Q: The target is the PTS system lactose-specific EIIA component, with this sequence: MMEEENKILDIESVSMSLIAHSGDARSLAFTALKKCREGDFKECDSLVESAEKASVEAHHVQTSLLINEAQGNTTPVNVLLIHAQDHLMCSMLAIDLIKEIINLEKDRKGE

The starting nanobody is: EVQLVESGGGLVQPGGSLRLSCAASGFKFNRYLMSWVRQAPGKGLEWVATIGTLGTFTDYVDSVKGRFTISRDNAKKSLYLQMNSLRAEDTAVYYCAAAQSLGSALRGLYDYRGQGTLVTVSS

This is the structural model for those sequences.
């Protein structure tokens, strides 16, 4: 009973953590792009590194789920967890693409 | 052309220390996340550590936390791994690897990887 409730809370907590860290990462990446376009490359680089740090926090959460399943424990899947996976994957892609756009702008400006 | 050249490997006793270096050329080093990965004899590649482009963010596999320190010098286009309190299970070929994105690095998809340097930890 209590262990089942803890598993349910763990999955909800894991899902909310994934969503929060992924959202932070995406927001920082878009802000970095804005600074890059304004020519503030120092702040741009700092914001990109902050976005990547937030993304690693989400990745650690995801990795803990994979390790748990490799140890023979089944992870309950629900709509909230699936939604959290979408946020994680979308934020990682957004950071990758934003970094490419930043690199193109830096190339254009000789940075 | 891109080159990543590792050095500093060797034979060391358990509890000893080594410092690995990686010299990079042929690409814009300061735009890449840098990682160390290792391959023990007969095993697959294992991620060891990653450092962000500015060097202010680092991440490590649990088995090396507190013992290994990754660092970089963008002016010298160099990556380092300080390895302390070495154990027999740290024996591996260590590779310097570069990725432009964290997503690629986390998936083990590196743009560049060096030839490796052998670290042997034995009595």

A: Every structure and change in binding described here is predicted, not measured.

Q: Numbering each chain sequentially, is the binder's L33E mutant an improvement over the starting design?

A: No, it's predicted to be on par. Leu33 in CDR1 rests against the target's Glu52. Glutamate gains a salt bridge to target Lys99 but puts a negative charge beside Glu52, and CDR2 loses backbone hydrogen bonds to target Glu49. These effects may cancel out. The starting design remains the current lead.

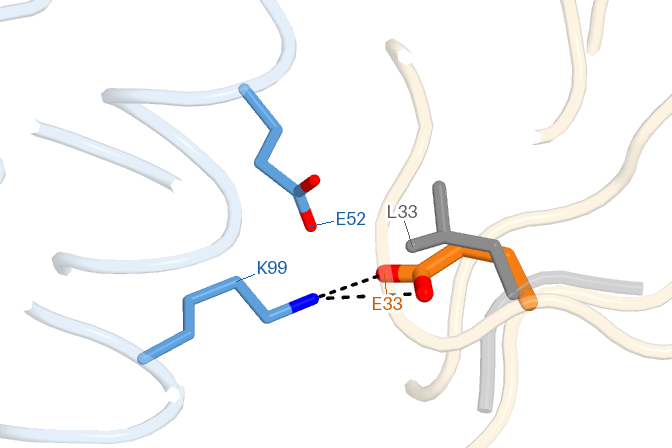
L33E is shown with the old side chain in gray, the new one in orange, and target Glu52 and Lys99 in blue. These views use one predicted model apiece and draw its polar contacts as dashes; the text counts only contacts that most of the models share.

Q: Should R31Y be considered a gain-of-binding mutation?

A: No, predicted binding falls sharply. Arg31 in CDR1 forms a salt bridge with the target's Asp107 and a hydrogen bond to the backbone of its Glu111. The mutant has no reliable modelled pose, but a neutral ring presumably cannot replace that charge pairing.

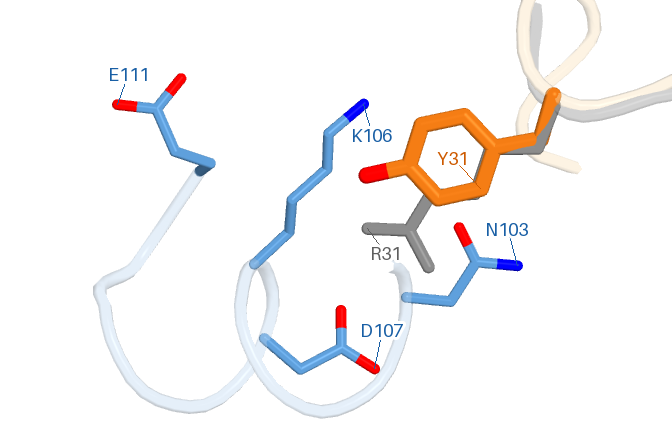
R31Y is shown with target Asn103, Lys106, Asp107 and Glu111.

Q: Should S101T be avoided?

A: Not necessarily; it's predicted to be neutral. Ser101 in CDR3 touches and hydrogen-bonds to target Asp96. Threonine also carries a hydroxyl and keeps both interactions, which probably explains the tie. Contacts added in CDR1 and CDR2 bring no clear benefit, so serine stays.

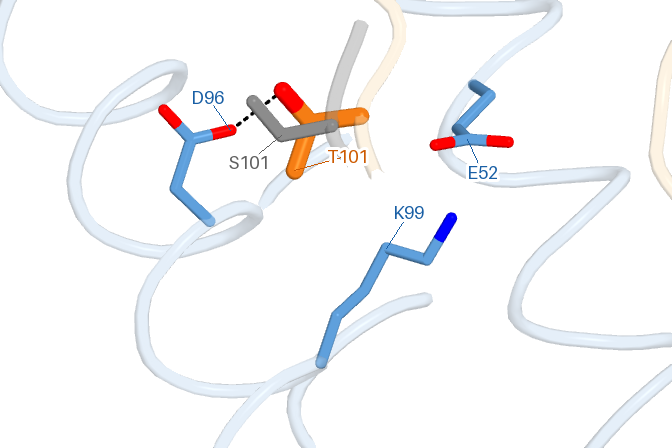
S101T is shown with target Glu52, Asp96 and Lys99.

Q: Is G103Q expected to keep, gain or lose binding?

A: It's expected to gain binding, and becomes the current lead. Gly103 in CDR3 only grazes the target's Met92 and Asp96, whereas glutamine is long enough to lie against Met92. Filling that space plausibly helps. The binder's Arg31 also settles against target Lys106, and its Gly55 gains a backbone hydrogen bond to target Glu49.

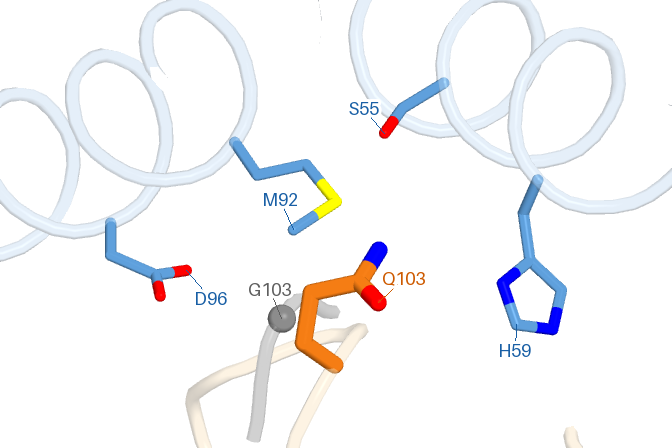
G103Q is shown with target Ser55, His59, Met92 and Asp96.

Q: Is R31Q an improvement over the current lead?

A: No, it's predicted to be a large step backward. Glutamine loses arginine's links to target Asp107 and Glu111 and its packing against Lys106, and merely brushes target Asn103. The binder's Gln100 also loses its hydrogen bond to Asn103. Removing a positive charge from beside Lys106 apparently cannot make up for this, which suggests that polarity alone is not enough here.

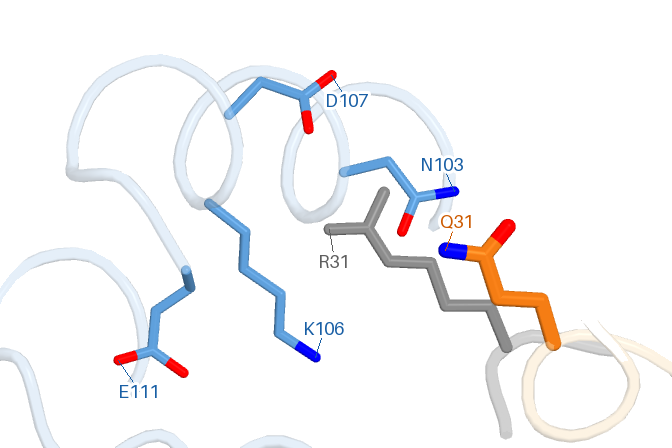
R31Q is shown with target Asn103, Lys106, Asp107 and Glu111.

Q: Does F57W count as a gain-of-binding mutation?

A: Yes, it gains predicted binding and joins G103Q in the current lead. Phe57 in CDR2 lies across the target's Glu49, Glu52, Lys53 and Val56. Tryptophan covers the same stretch of helix and adds hydrogen bonds to both glutamates. A larger ring with an NH donor seems well suited to this partly greasy, partly acidic surface. Elsewhere, binder Leu102 and Gln103 gain backbone hydrogen bonds to target Asp96, though some contacts go, including binder Leu33's with Glu52.

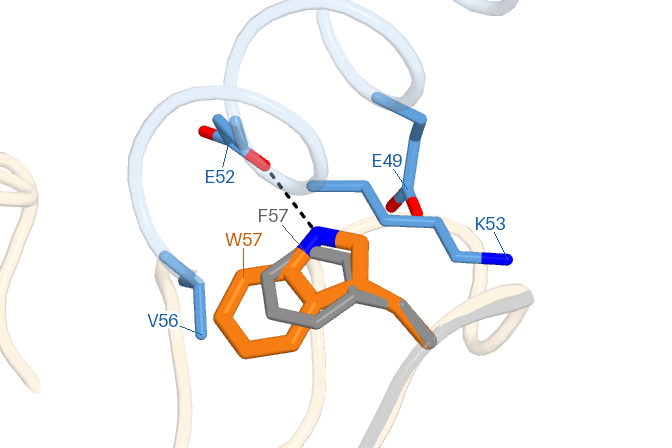
F57W is shown with target Glu49, Glu52, Lys53 and Val56.

Q: Should L54I be avoided?

A: Not necessarily; computed binding is about the same. Leu54 in CDR2 leans on target Asp45 and Glu49 and hydrogen-bonds to Glu49 through its backbone. The equally sized isoleucine does all of this too, so the position of the branch seems unimportant. Leucine stays.

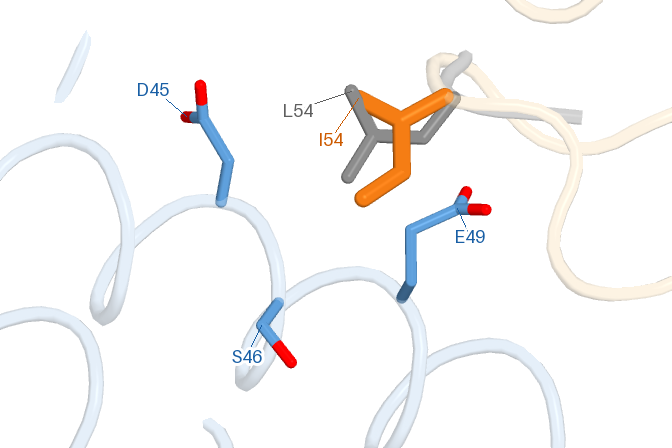
L54I is shown with target Asp45, Ser46 and Glu49.

Q: Would D59M keep, gain or lose binding?

A: It's predicted to keep it. Asp59 in CDR2 touches target Val56 and His60 and hydrogen-bonds to His60. Methionine gives up His60 and lies against the target's Val56 and His59, perhaps trading a polar bond for comparable packing. In CDR3, backbone bonds to target Asp96 disappear while Gln100 regains its bond to target Asn103. The current lead is unchanged.

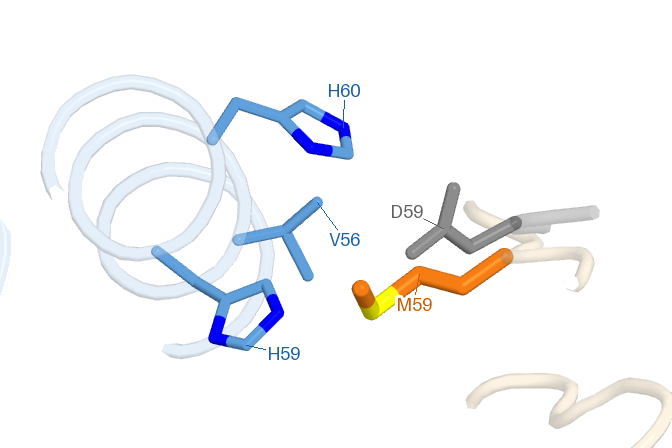
D59M is shown with target Val56, His59 and His60.

Q: Does L102D improve on the current lead?

A: No, the prediction puts it on par. Leu102 in CDR3 sits against target Glu52 and makes a backbone hydrogen bond to target Asp96. Aspartate loses both and brings a like charge near Asp96, but hydrogen-bonds to target Ser55. That bond, with new ones from binder Thr53 to Glu52, may offset the cost. Leucine is retained.

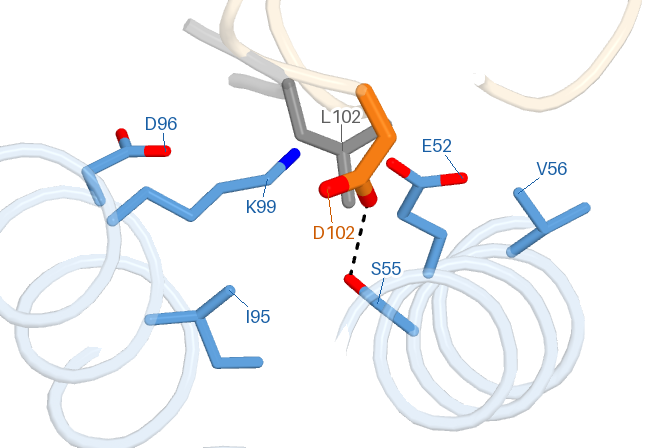
L102D is shown with target Glu52, Ser55, Val56, Ile95, Asp96 and Lys99.

Q: Should L54R/D59K/L102K be considered a gain-of-binding mutant?

A: No, it's predicted to lose heavily. In the current lead, Leu54 meets target Asp45 and Glu49, Asp59 bonds to target His60, and Leu102 meets target Glu52 and Asp96. Positive charges might seem a match for this largely acidic surface, yet the mutant cannot be placed on it with confidence. There are no new contacts to explain the loss, and no single mutation can be blamed.

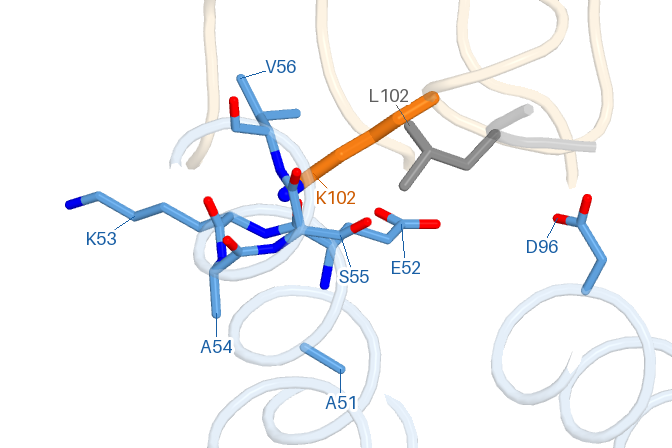
L102K is shown with the mutant laid onto the earlier design's pose, near target Glu52, Ser55, Val56 and Asp96.

Q: Should G52S/T53Q/T56G be avoided?

A: No, it boosts predicted binding, and all three CDR2 mutations enter the current lead. Binder Gly52 hardly reaches the target, while serine touches and hydrogen-bonds to target Glu49. Gln53 exchanges threonine's side-chain bond to Glu49 for one to target Glu52. Gly56 gives up another threonine bond to Glu49, but both positions keep their backbone bonds to it. Sharing donors between the two glutamates may be what helps, though the credit belongs to the set.

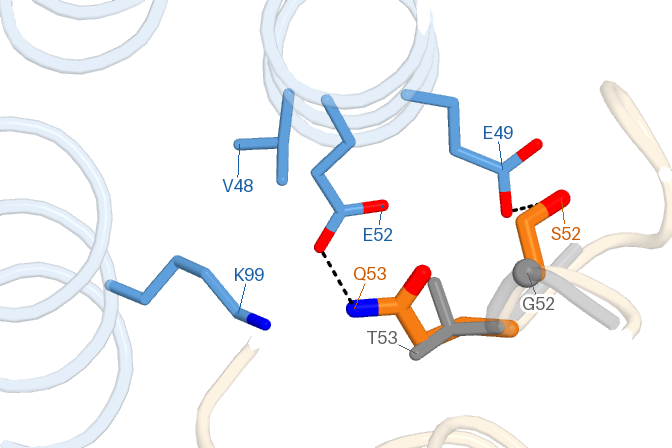
T53Q and G52S are shown with target Val48, Glu49, Glu52 and Lys99.

Q: With that altered CDR2, is L54I expected to keep, gain or lose binding?

A: It's expected to keep it. Isoleucine again reproduces leucine's packing against target Asp45 and Glu49 and its backbone bond to Glu49. The new neighbours appear to create no preference, and Leu54 stays.

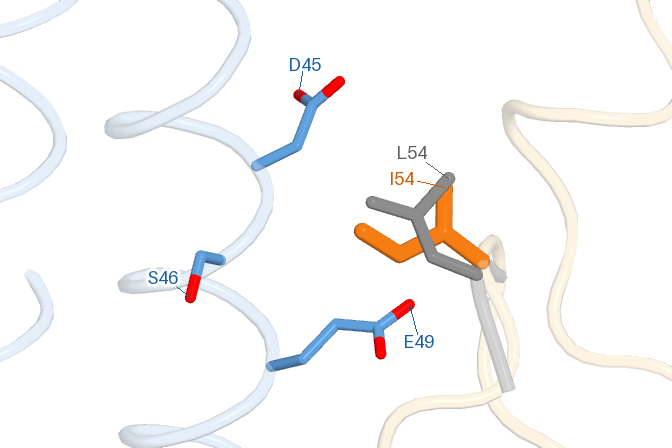
L54I is shown with target Asp45, Ser46 and Glu49.

Q: Is R31Y an improvement when made on the current lead?

A: No, it's again a large predicted step backward. Binder Arg31 here rests on the target's Asn103 while holding its Asp107 and Glu111, and the tyrosine mutant yields no trustworthy pose. The gains in CDR2 and CDR3 apparently cannot cover for that anchor.

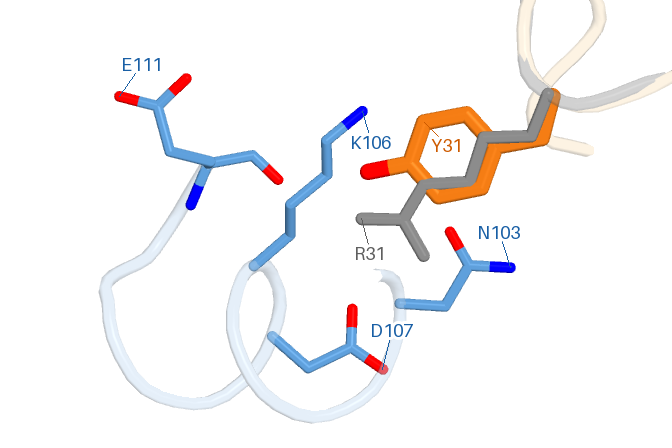
R31Y is shown with the mutant laid onto the earlier design's pose, near target Asn103, Lys106, Asp107 and Glu111.

Q: Is R31Y/L54M/S101R a gain-of-binding mutant?

A: No, computed binding is far worse. The mutations replace the side chains facing target Asp107, Asp45 and Asp96, respectively, and the resulting pose is too uncertain to read. R31Y alone is very damaging and could account for the loss, so little can be concluded about L54M or S101R.

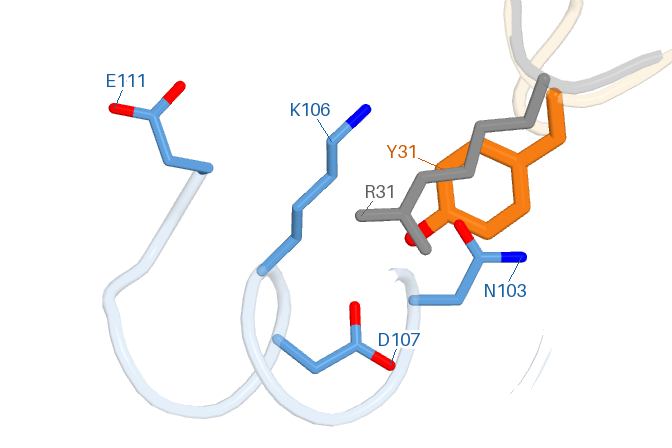
R31Y is shown with the triple mutant laid onto the earlier design's pose, near target Asn103, Lys106, Asp107 and Glu111.

Q: Should L54Q/G56T/A105L be avoided?

A: Not necessarily; it's neutral in the prediction. Binder Gln54 keeps leucine's contacts with target Glu49 but loses target Asp45, while Thr56 adds packing and a side-chain hydrogen bond to Glu49. These changes may balance. Position 105 in CDR3 makes no lasting contact as either alanine or leucine. None of the three is carried forward.

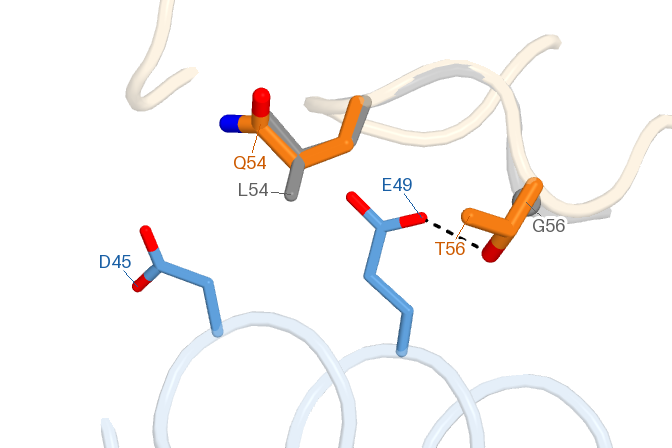
L54Q and G56T are shown with target Asp45 and Glu49.

Q: Is W57F expected to keep, gain or lose binding?

A: It's expected to lose binding. Phenylalanine still covers the target's Glu52, Lys53 and Val56, but loses the packing against Glu49 and the hydrogen bonds to Glu52 and the Glu49 backbone. The salt bridge from binder Lys28 to target Asp107 also goes. This reversal supports the idea that tryptophan's size and donor matter, and Trp57 stays.

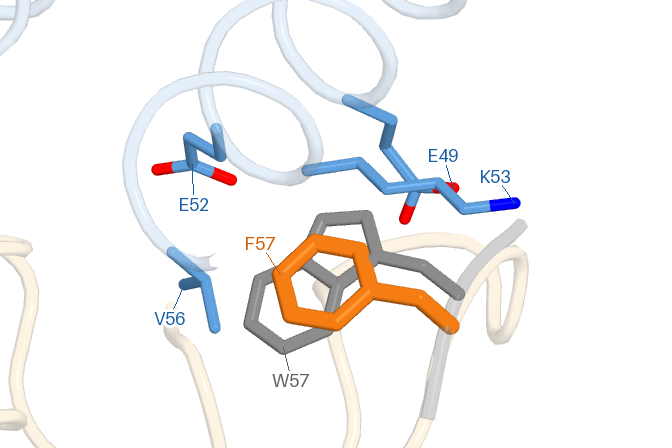
W57F is shown with target Glu49, Glu52, Lys53 and Val56.

Q: Is S52K/W57R/Q103K an improvement over the current lead?

A: No, it's predicted to be a major step backward. The binder gives up Ser52's hydroxyl at target Glu49, Trp57's ring along the same helix, and Gln103's fit against target Met92. Long cationic side chains may suit these close contacts poorly, but no dependable pose emerges, and their separate effects are unknown.

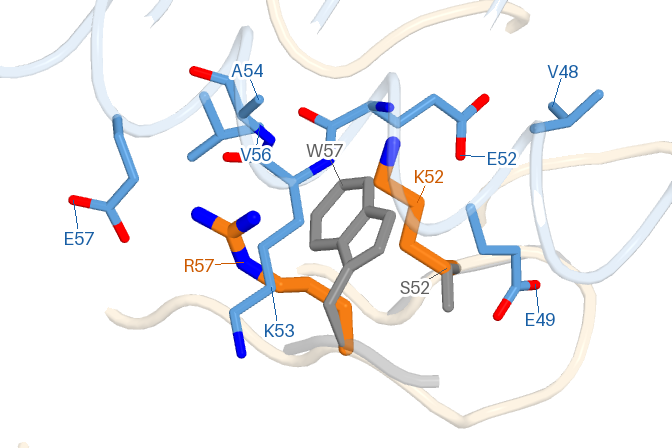
W57R and S52K are shown with the mutant laid onto the earlier design's pose, near target Val48, Glu49, Glu52, Lys53 and Val56.

Q: Should G55Y be considered a gain-of-binding mutation?

A: No, its predicted effect is neutral. Gly55 in CDR2 only skims target Glu49, and tyrosine does no more. The ring seems to find nothing to grip, so glycine stays.

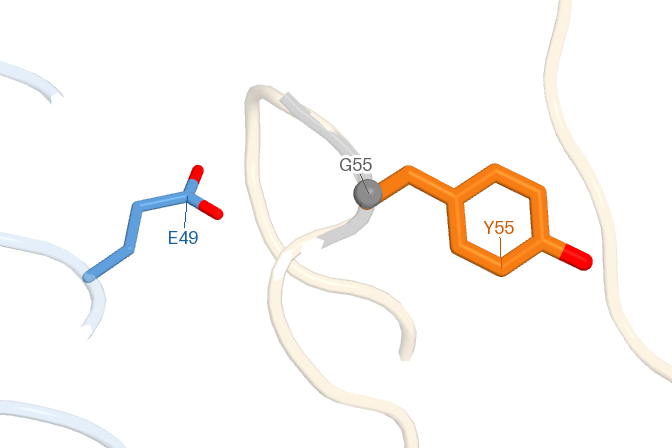
G55Y is shown with target Glu49.

Q: Should D59L be avoided?

A: Yes, predicted binding drops, so aspartate stays. Leucine exchanges the hydrogen bond to target His60 for packing against target Val56. Methionine loses that bond without penalty in an earlier lead, so its loss is unlikely to be the whole reason. Branched leucine may unsettle the loop, since binder Trp57 loses its bond to target Glu52 and binder Ser52 its packing against target Glu49.

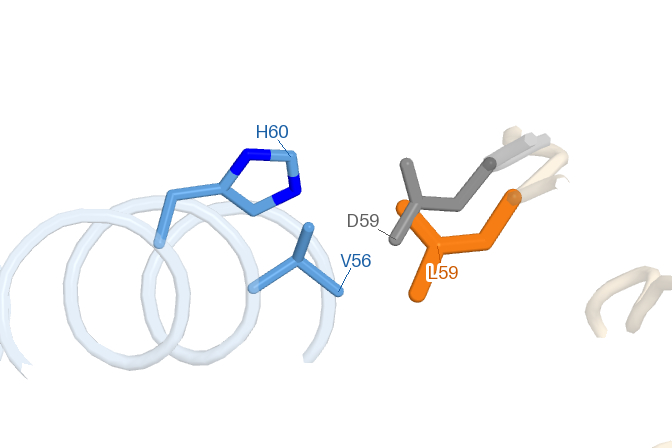
D59L is shown with target Val56 and His60.

Q: Which design ranks best overall?

A: The G52S/T53Q/T56G/F57W/G103Q mutant, which has a confidently modelled interface and is predicted to bind far better than the start. Its sequence is: EVQLVESGGGLVQPGGSLRLSCAASGFKFNRYLMSWVRQAPGKGLEWVATISQLGGWTDYVDSVKGRFTISRDNAKKSLYLQMNSLRAEDTAVYYCAAAQSLQSALRGLYDYRGQGTLVTVSS

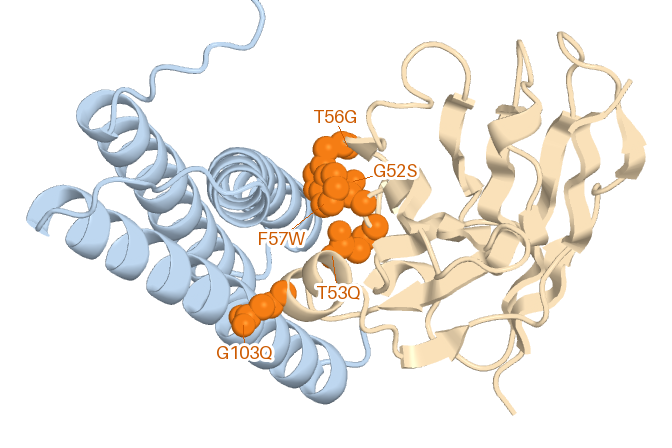
The whole final complex is shown with the target in pale blue, the binder in pale orange, and side chains that differ from the start as orange spheres.

Q: What does this target want from a binder?

A: The predictions favor hydrogen-bond donors and close packing along its acidic helices, plus a well-placed positive charge. In CDR1 that charge is Arg31, which holds target Asp107 and the Glu111 backbone, with Lys28 also pairing with Asp107.

In CDR2 they favor tryptophan at 57, spanning target Glu49 to Val56, and the combination of Ser52, Gln53 and Gly56 around target Glu49 and Glu52. Binder Asp59 bonds to target His60, though methionine appears tolerable there. In CDR3 they favor glutamine over glycine at 103, against target Met92, and accept either serine or threonine at 101, facing target Asp96. Isoleucine at 54, tyrosine at 55 and aspartate at 102 make little difference.

They argue against tyrosine or glutamine at 31, phenylalanine at 57 and leucine at 59. They also disfavor swapping several contact residues for lysine and arginine at once, however acidic the target looks.